Mutations in a nanobody designed against a MazG domain protein

The target was the NTP pyrophosphohydrolase MazG putative catalytic core domain-containing protein from Actinomycetes.

Target sequence: MPDPEADWLDEVERLAAGAIARFPRHNEIFHLVSRLAEETGEVAQQVNHLEGMGLKRDRHGEPDVGDLTKEVLDVVRCAVTIAMHYGCVDDLRELTSQKLASYRREGWVN

Starting nanobody sequence: QVQLQESGGGLVQAGGSLRLSCAASGRIIKITYMGWYRQAPGKEREFVATIFDTGLIVYADSVKGRFTISRDNAKNTVYLQMNSLKPEDTAVYYCAAQILTPNPDNPGLIISELYWGQGTQVTVSS

All structures and effects reported here were computed by a model that predicts and rates interfaces; none was measured.

The first mutant changed binder Ser112 to Gln in CDR3, where the serine hydrogen-bonded to target His85 and touched Tyr86. For predicted binding, this was likely a wash. Glutamine kept only the Tyr86 contact, so its extra length apparently added nothing. The starting design remained the parent.

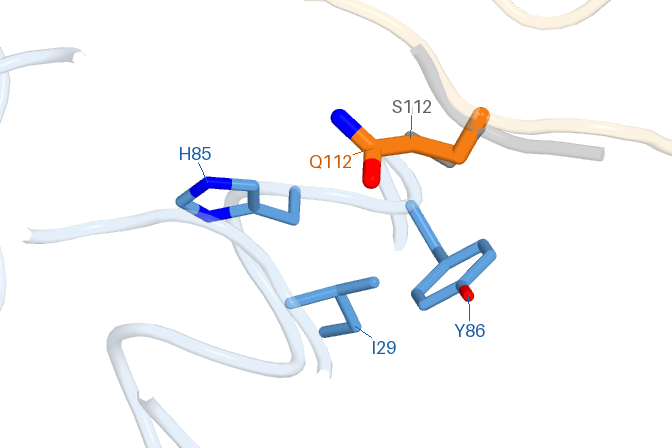
Ser112 to Gln near target His85 and Tyr86, with the old side chain gray, the new one orange and target residues blue. Dashes in these pictures mark polar contacts in a single prediction; the discussion ignores those that don't recur across predictions.

Thr32 to Tyr replaced a CDR1 residue that lay against target His85, Tyr86 and Gly87 and hydrogen-bonded to the His85 backbone. In this binder, the mutation impaired predicted binding and was dropped. The tyrosine could not be placed reliably, perhaps because its ring needed more room.

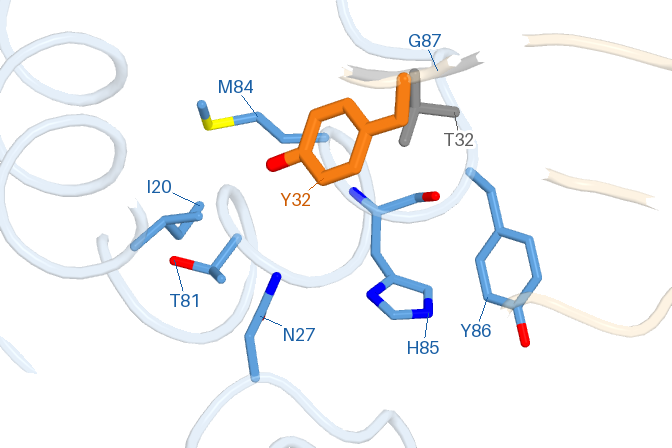
Thr32 to Tyr near target His85, Tyr86 and Gly87.

In CDR2, Thr50 to Ala shortened a side chain resting on target Ala21. The model suggested that this left the nanobody binding about as tightly, and the parent stood. Alanine only grazed Ala21, which lost binder Val58 as a packing partner but gained Tyr37, possibly in compensation.

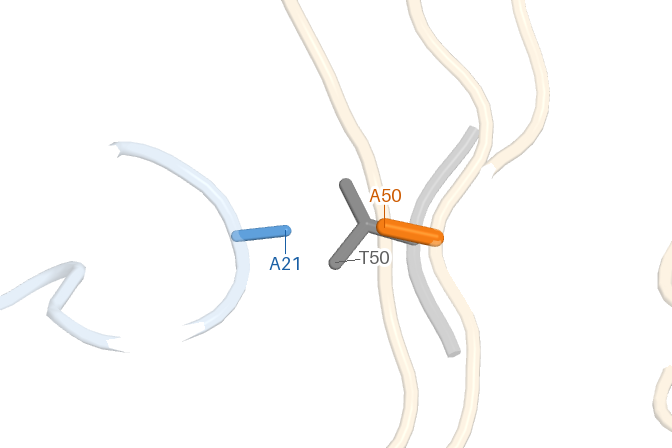
Thr50 to Ala beside target Ala21.

Lys30 to His and Tyr33 to Ile came together in CDR1. The lysine had hydrogen-bonded to the backbone of target Gly87, and the tyrosine had touched target Ile20. Modelled binding was about as strong as in the parent, and neither was kept. Both new residues merely brushed those partners, suggesting that the original contacts were not essential in this parent.

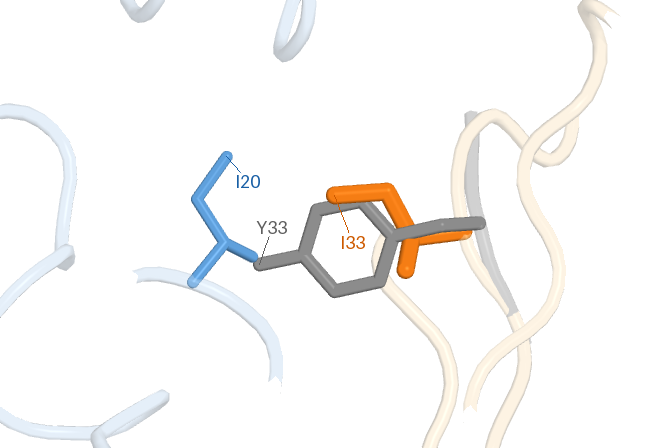
Tyr33 to Ile beside target Ile20.

Leu114 to Phe altered a CDR3 residue lying against target Pro24 and Arg25. The predicted association seemed to improve, and this mutant became the parent. Phenylalanine touched only Pro24, while binder Asp53 gained contact with target Gly87. Aromatic faces stack well on proline rings, which may explain the gain.

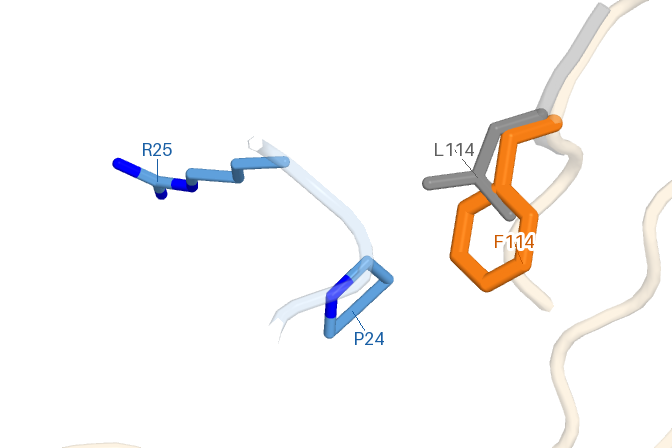
Leu114 to Phe near target Pro24 and Arg25.

Leu100 to Trp enlarged a CDR3 residue that leaned on target Tyr86. When it was introduced, predicted binding declined sharply, so leucine stayed. The model found no dependable position for the tryptophan, whose double ring may have been too bulky here.

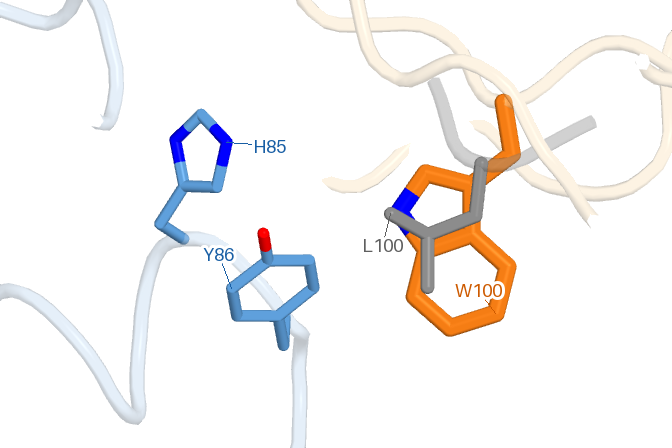
Leu100 to Trp near target His85 and Tyr86.

Thr32 to His returned to the CDR1 contact with target His85, Tyr86 and Gly87. By prediction this was a large setback, and it was discarded. Like tyrosine, histidine had no well-defined placement, again suggesting too little space for an aromatic ring.

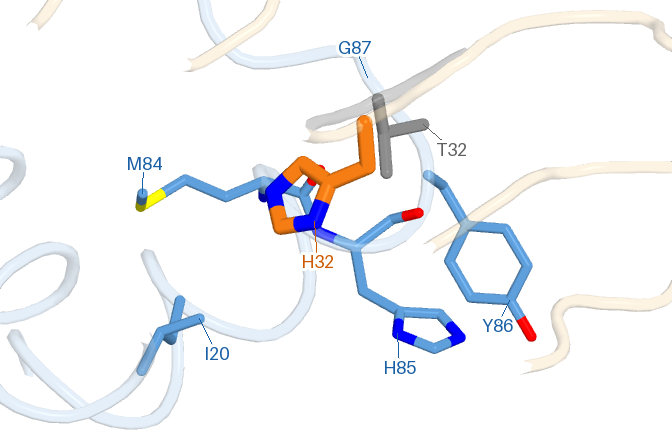
Thr32 to His near target His85, Tyr86 and Gly87.

Thr32 to Pro changed the same contact, together with Asp53 to Asn in CDR2, where the aspartate touched target Gly87. The pair improved computed binding and was carried forward. Proline preserved threonine's packing without its hydrogen bond, and asparagine hydrogen-bonded to the Gly87 backbone. Binder Lys30 gained a salt bridge to target Asp91, while binder Tyr33 lost a hydrogen bond to target Asn27. Proline may have stiffened the loop, and asparagine offered a donor that aspartate lacked, but neither could be credited alone.

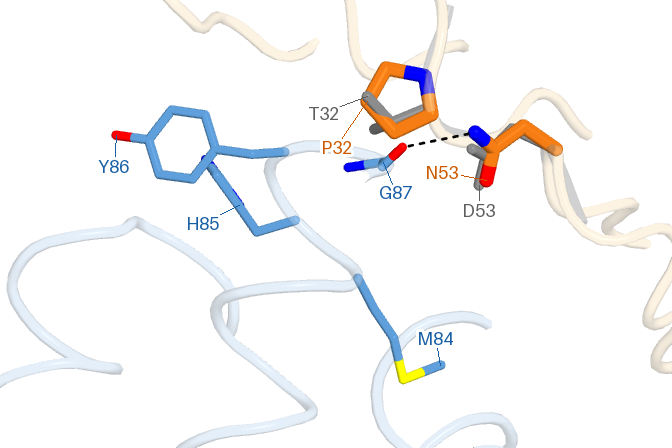
Thr32 to Pro and Asp53 to Asn near target Met84 through Gly87.

Pro32 to Val then replaced the binder proline that sat against target His85, Tyr86 and Gly87. This was predicted to leave the nanobody binding less tightly, so proline stayed. Valine lost the His85 contact, as did binder Gln98, suggesting that proline's compact ring fitted this surface better.

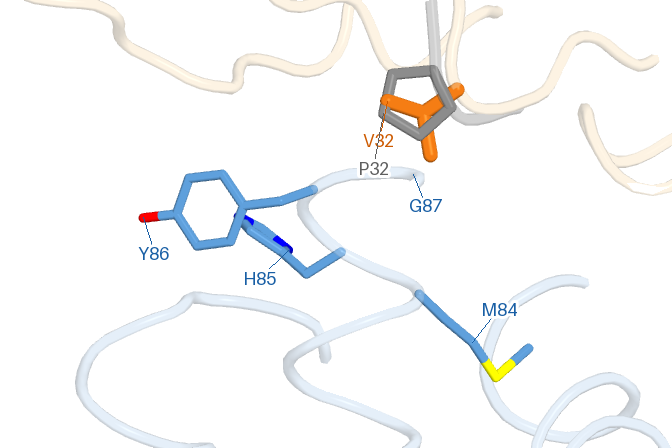
Pro32 to Val near target Met84 through Gly87.

Lys30 to Ile exchanged the CDR1 residue that bonded to the target's Gly87 backbone and Asp91 side chain. Modelled binding was weaker than in the parent, which was retained. Isoleucine still touched Gly87 but made neither polar bond. The salt bridge, absent from the earlier parent that tolerated histidine, had probably made this position more valuable.

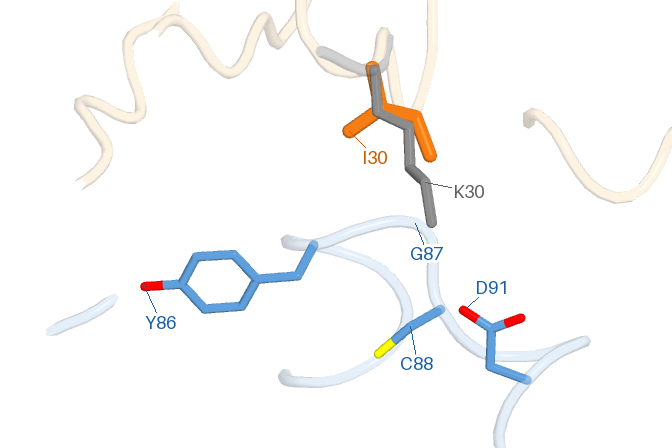
Lys30 to Ile near target Gly87 and Asp91.

Pro32 to Val was next combined with Asn53 to Ser, altering both the binder's packing along target His85 through Gly87 and a hydrogen bond to Gly87. The predicted association deteriorated greatly, and neither was kept. Valine touched only Gly87, serine made no lasting contact, and binder Lys30 lost its salt bridge. The fall exceeded that with valine alone, suggesting that asparagine's longer reach mattered.

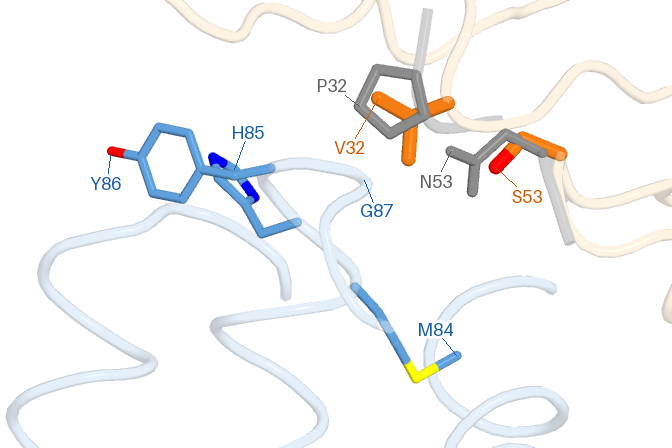
Pro32 to Val and Asn53 to Ser near target Met84 through Gly87.

Ser112 to Asp put an acid where CDR3 hydrogen-bonded to target His85. Once it was introduced, computed binding declined steeply, and serine was retained. The aspartate's position was uncertain, so contacts offered no explanation, though partly burying a charge may have been costly.

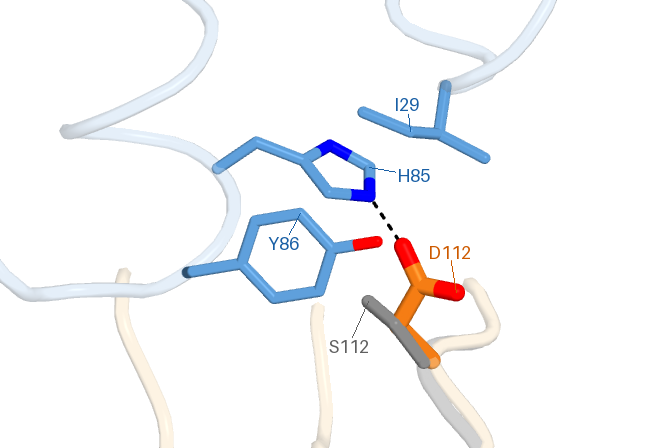
Ser112 to Asp near target His85 and Tyr86.

Tyr33 to Glu replaced the CDR1 ring resting on target Ile20. This was likely a setback for modelled binding and was dropped. Glutamate hardly reached Ile20, and binder Leu56 lost contact with target Ala17. Since isoleucine had been tolerated in a double mutant, the position probably needed nonpolar surface more than a ring.

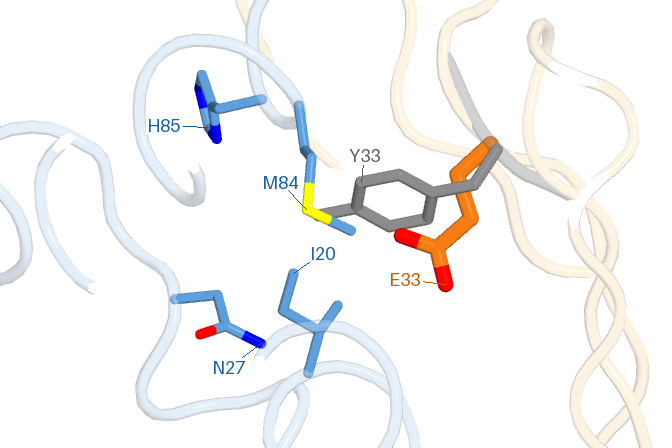
Tyr33 to Glu near target Ile20, Asn27 and His85.

Gln98 to Arg lengthened a CDR3 side chain that touched target His85. In this binder, it improved predicted binding, giving a new parent. Arginine kept that contact and added a salt bridge to target Glu28 and a hydrogen bond to the target's Asn27 backbone. Its reach and positive charge plausibly accounted for the gain.

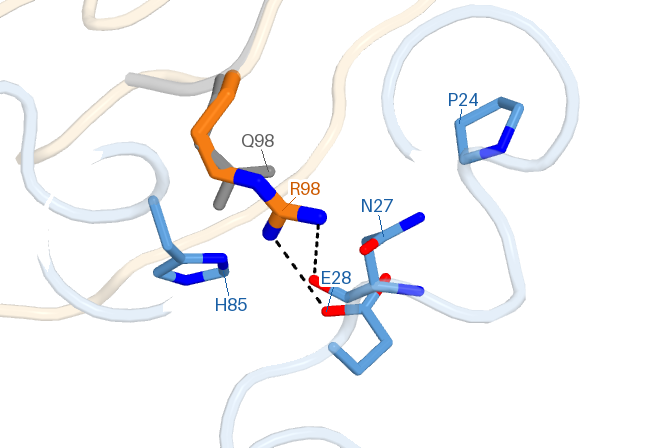
Gln98 to Arg near target Asn27, Glu28 and His85.

Lys30 to Arg swapped the basic CDR1 residue engaging target Gly87 and Asp91. The nanobody was expected to bind about as tightly, and lysine stayed. Arginine reproduced the same contacts, so either positive side chain apparently served.

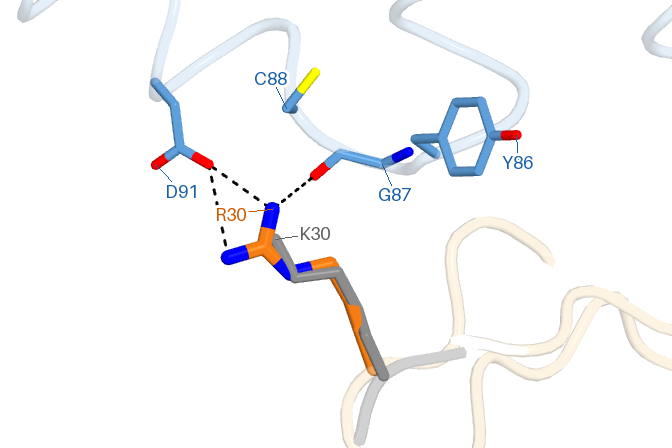
Lys30 to Arg near target Gly87 and Asp91.

Phe52 to Arg changed a CDR2 residue nestled among target Ala17, Ile20 and Met84. Predicted binding was far weaker than in the parent, and the mutant was discarded. Arginine touched Met84 and hydrogen-bonded to its backbone but left Ala17 and Ile20, while binder Arg98 lost its bonds to target Asn27 and Glu28. A charged group was probably a poor cover for this hydrophobic patch.

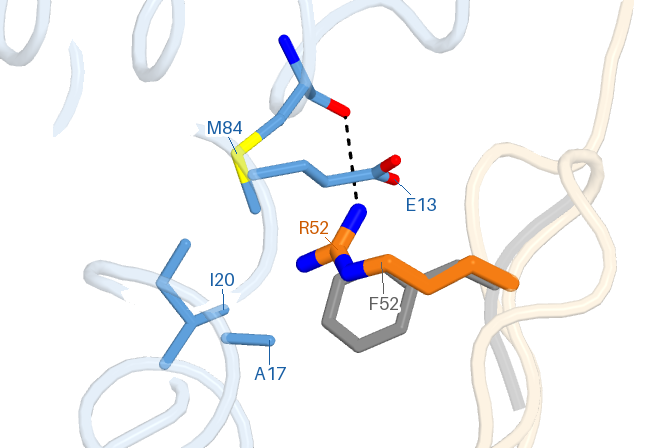
Phe52 to Arg near target Ala17, Ile20 and Met84.

Leu100 to Tyr and Ser112 to Ile were paired in CDR3, where leucine touched target Tyr86 and serine hydrogen-bonded to target His85. The modelled association seemed to deteriorate, so the parent stood. Both new residues lay against Tyr86, and the serine's bond was gone, although binder Tyr33 gained one to His85. Crowding was possible, but neither mutation could be blamed alone.

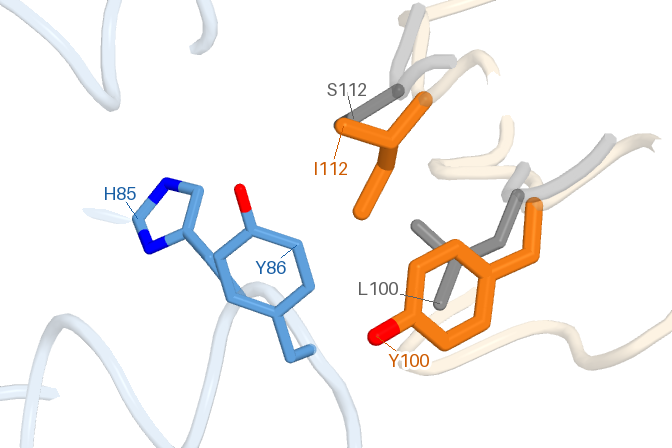
Leu100 to Tyr and Ser112 to Ile near target His85 and Tyr86.

Thr54 to Asn in CDR2 accompanied Arg98 to Asn in CDR3. Threonine had hydrogen-bonded to target Glu13 and touched Val89, while arginine had engaged target Asn27, Glu28 and His85. With both introduced, predicted binding declined, and neither was kept. Binder Asn54 retained only the Glu13 hydrogen bond, and Asn98 bonded only to the His85 backbone. The salt bridges to target Glu28 and Asp91 both disappeared, which may have contributed.

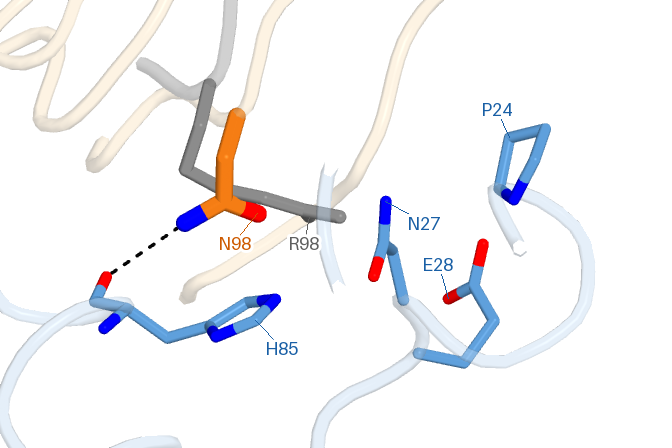
Arg98 to Asn near target Asn27, Glu28 and His85.

Ile99 to Phe altered a CDR3 residue with no consistent target contact. The prediction made this a likely setback, and isoleucine stayed. Phenylalanine did not engage the target either, but binder Arg98 lost its bond to target Asn27 and the bonds around target His85 rearranged, suggesting an indirect effect through loop shape.

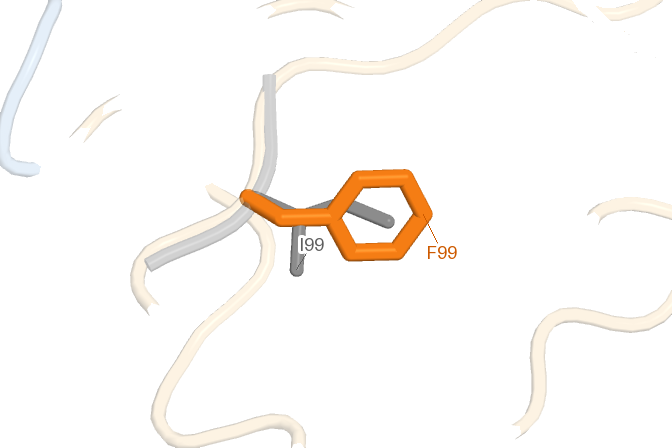
Ile99 to Phe, with no target residue close enough to be drawn.

The best design carried Thr32 to Pro, Asp53 to Asn, Gln98 to Arg and Leu114 to Phe. It was predicted to bind far better than the starting design, with moderate confidence in the modelled interface.

Final sequence: QVQLQESGGGLVQAGGSLRLSCAASGRIIKIPYMGWYRQAPGKEREFVATIFNTGLIVYADSVKGRFTISRDNAKNTVYLQMNSLKPEDTAVYYCAARILTPNPDNPGLIISEFYWGQGTQVTVSS

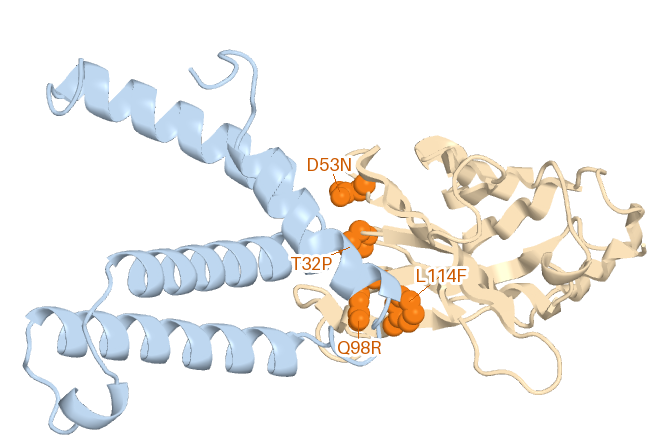
The final complex, with the target pale blue, the binder pale orange and side chains that differ from the start as orange spheres.

Overall, the predictions favored hydrophobic packing supported by well-placed polar bonds. On the binder, that meant Phe52 over target Ala17, Ile20 and Met84, a largely nonpolar residue at 33 beside target Ile20, Phe114 on target Pro24, and Leu100 on target Tyr86. Along target His85 through Gly87, they favored the binder's compact Pro32, hydrogen-bonding Asn53 and a neutral polar residue at 112. Long, positive side chains at binder positions 30 and 98 suited target Asp91 and Glu28, respectively. Binder Tyr37, Phe47, Leu56 and Val58 also lined the interface but were never varied. The predictions disfavored aromatic rings at binder position 32, tryptophan at 100, arginine at 52, acids at 33 and 112, and phenylalanine at 99, even though that residue made no lasting contact with the target.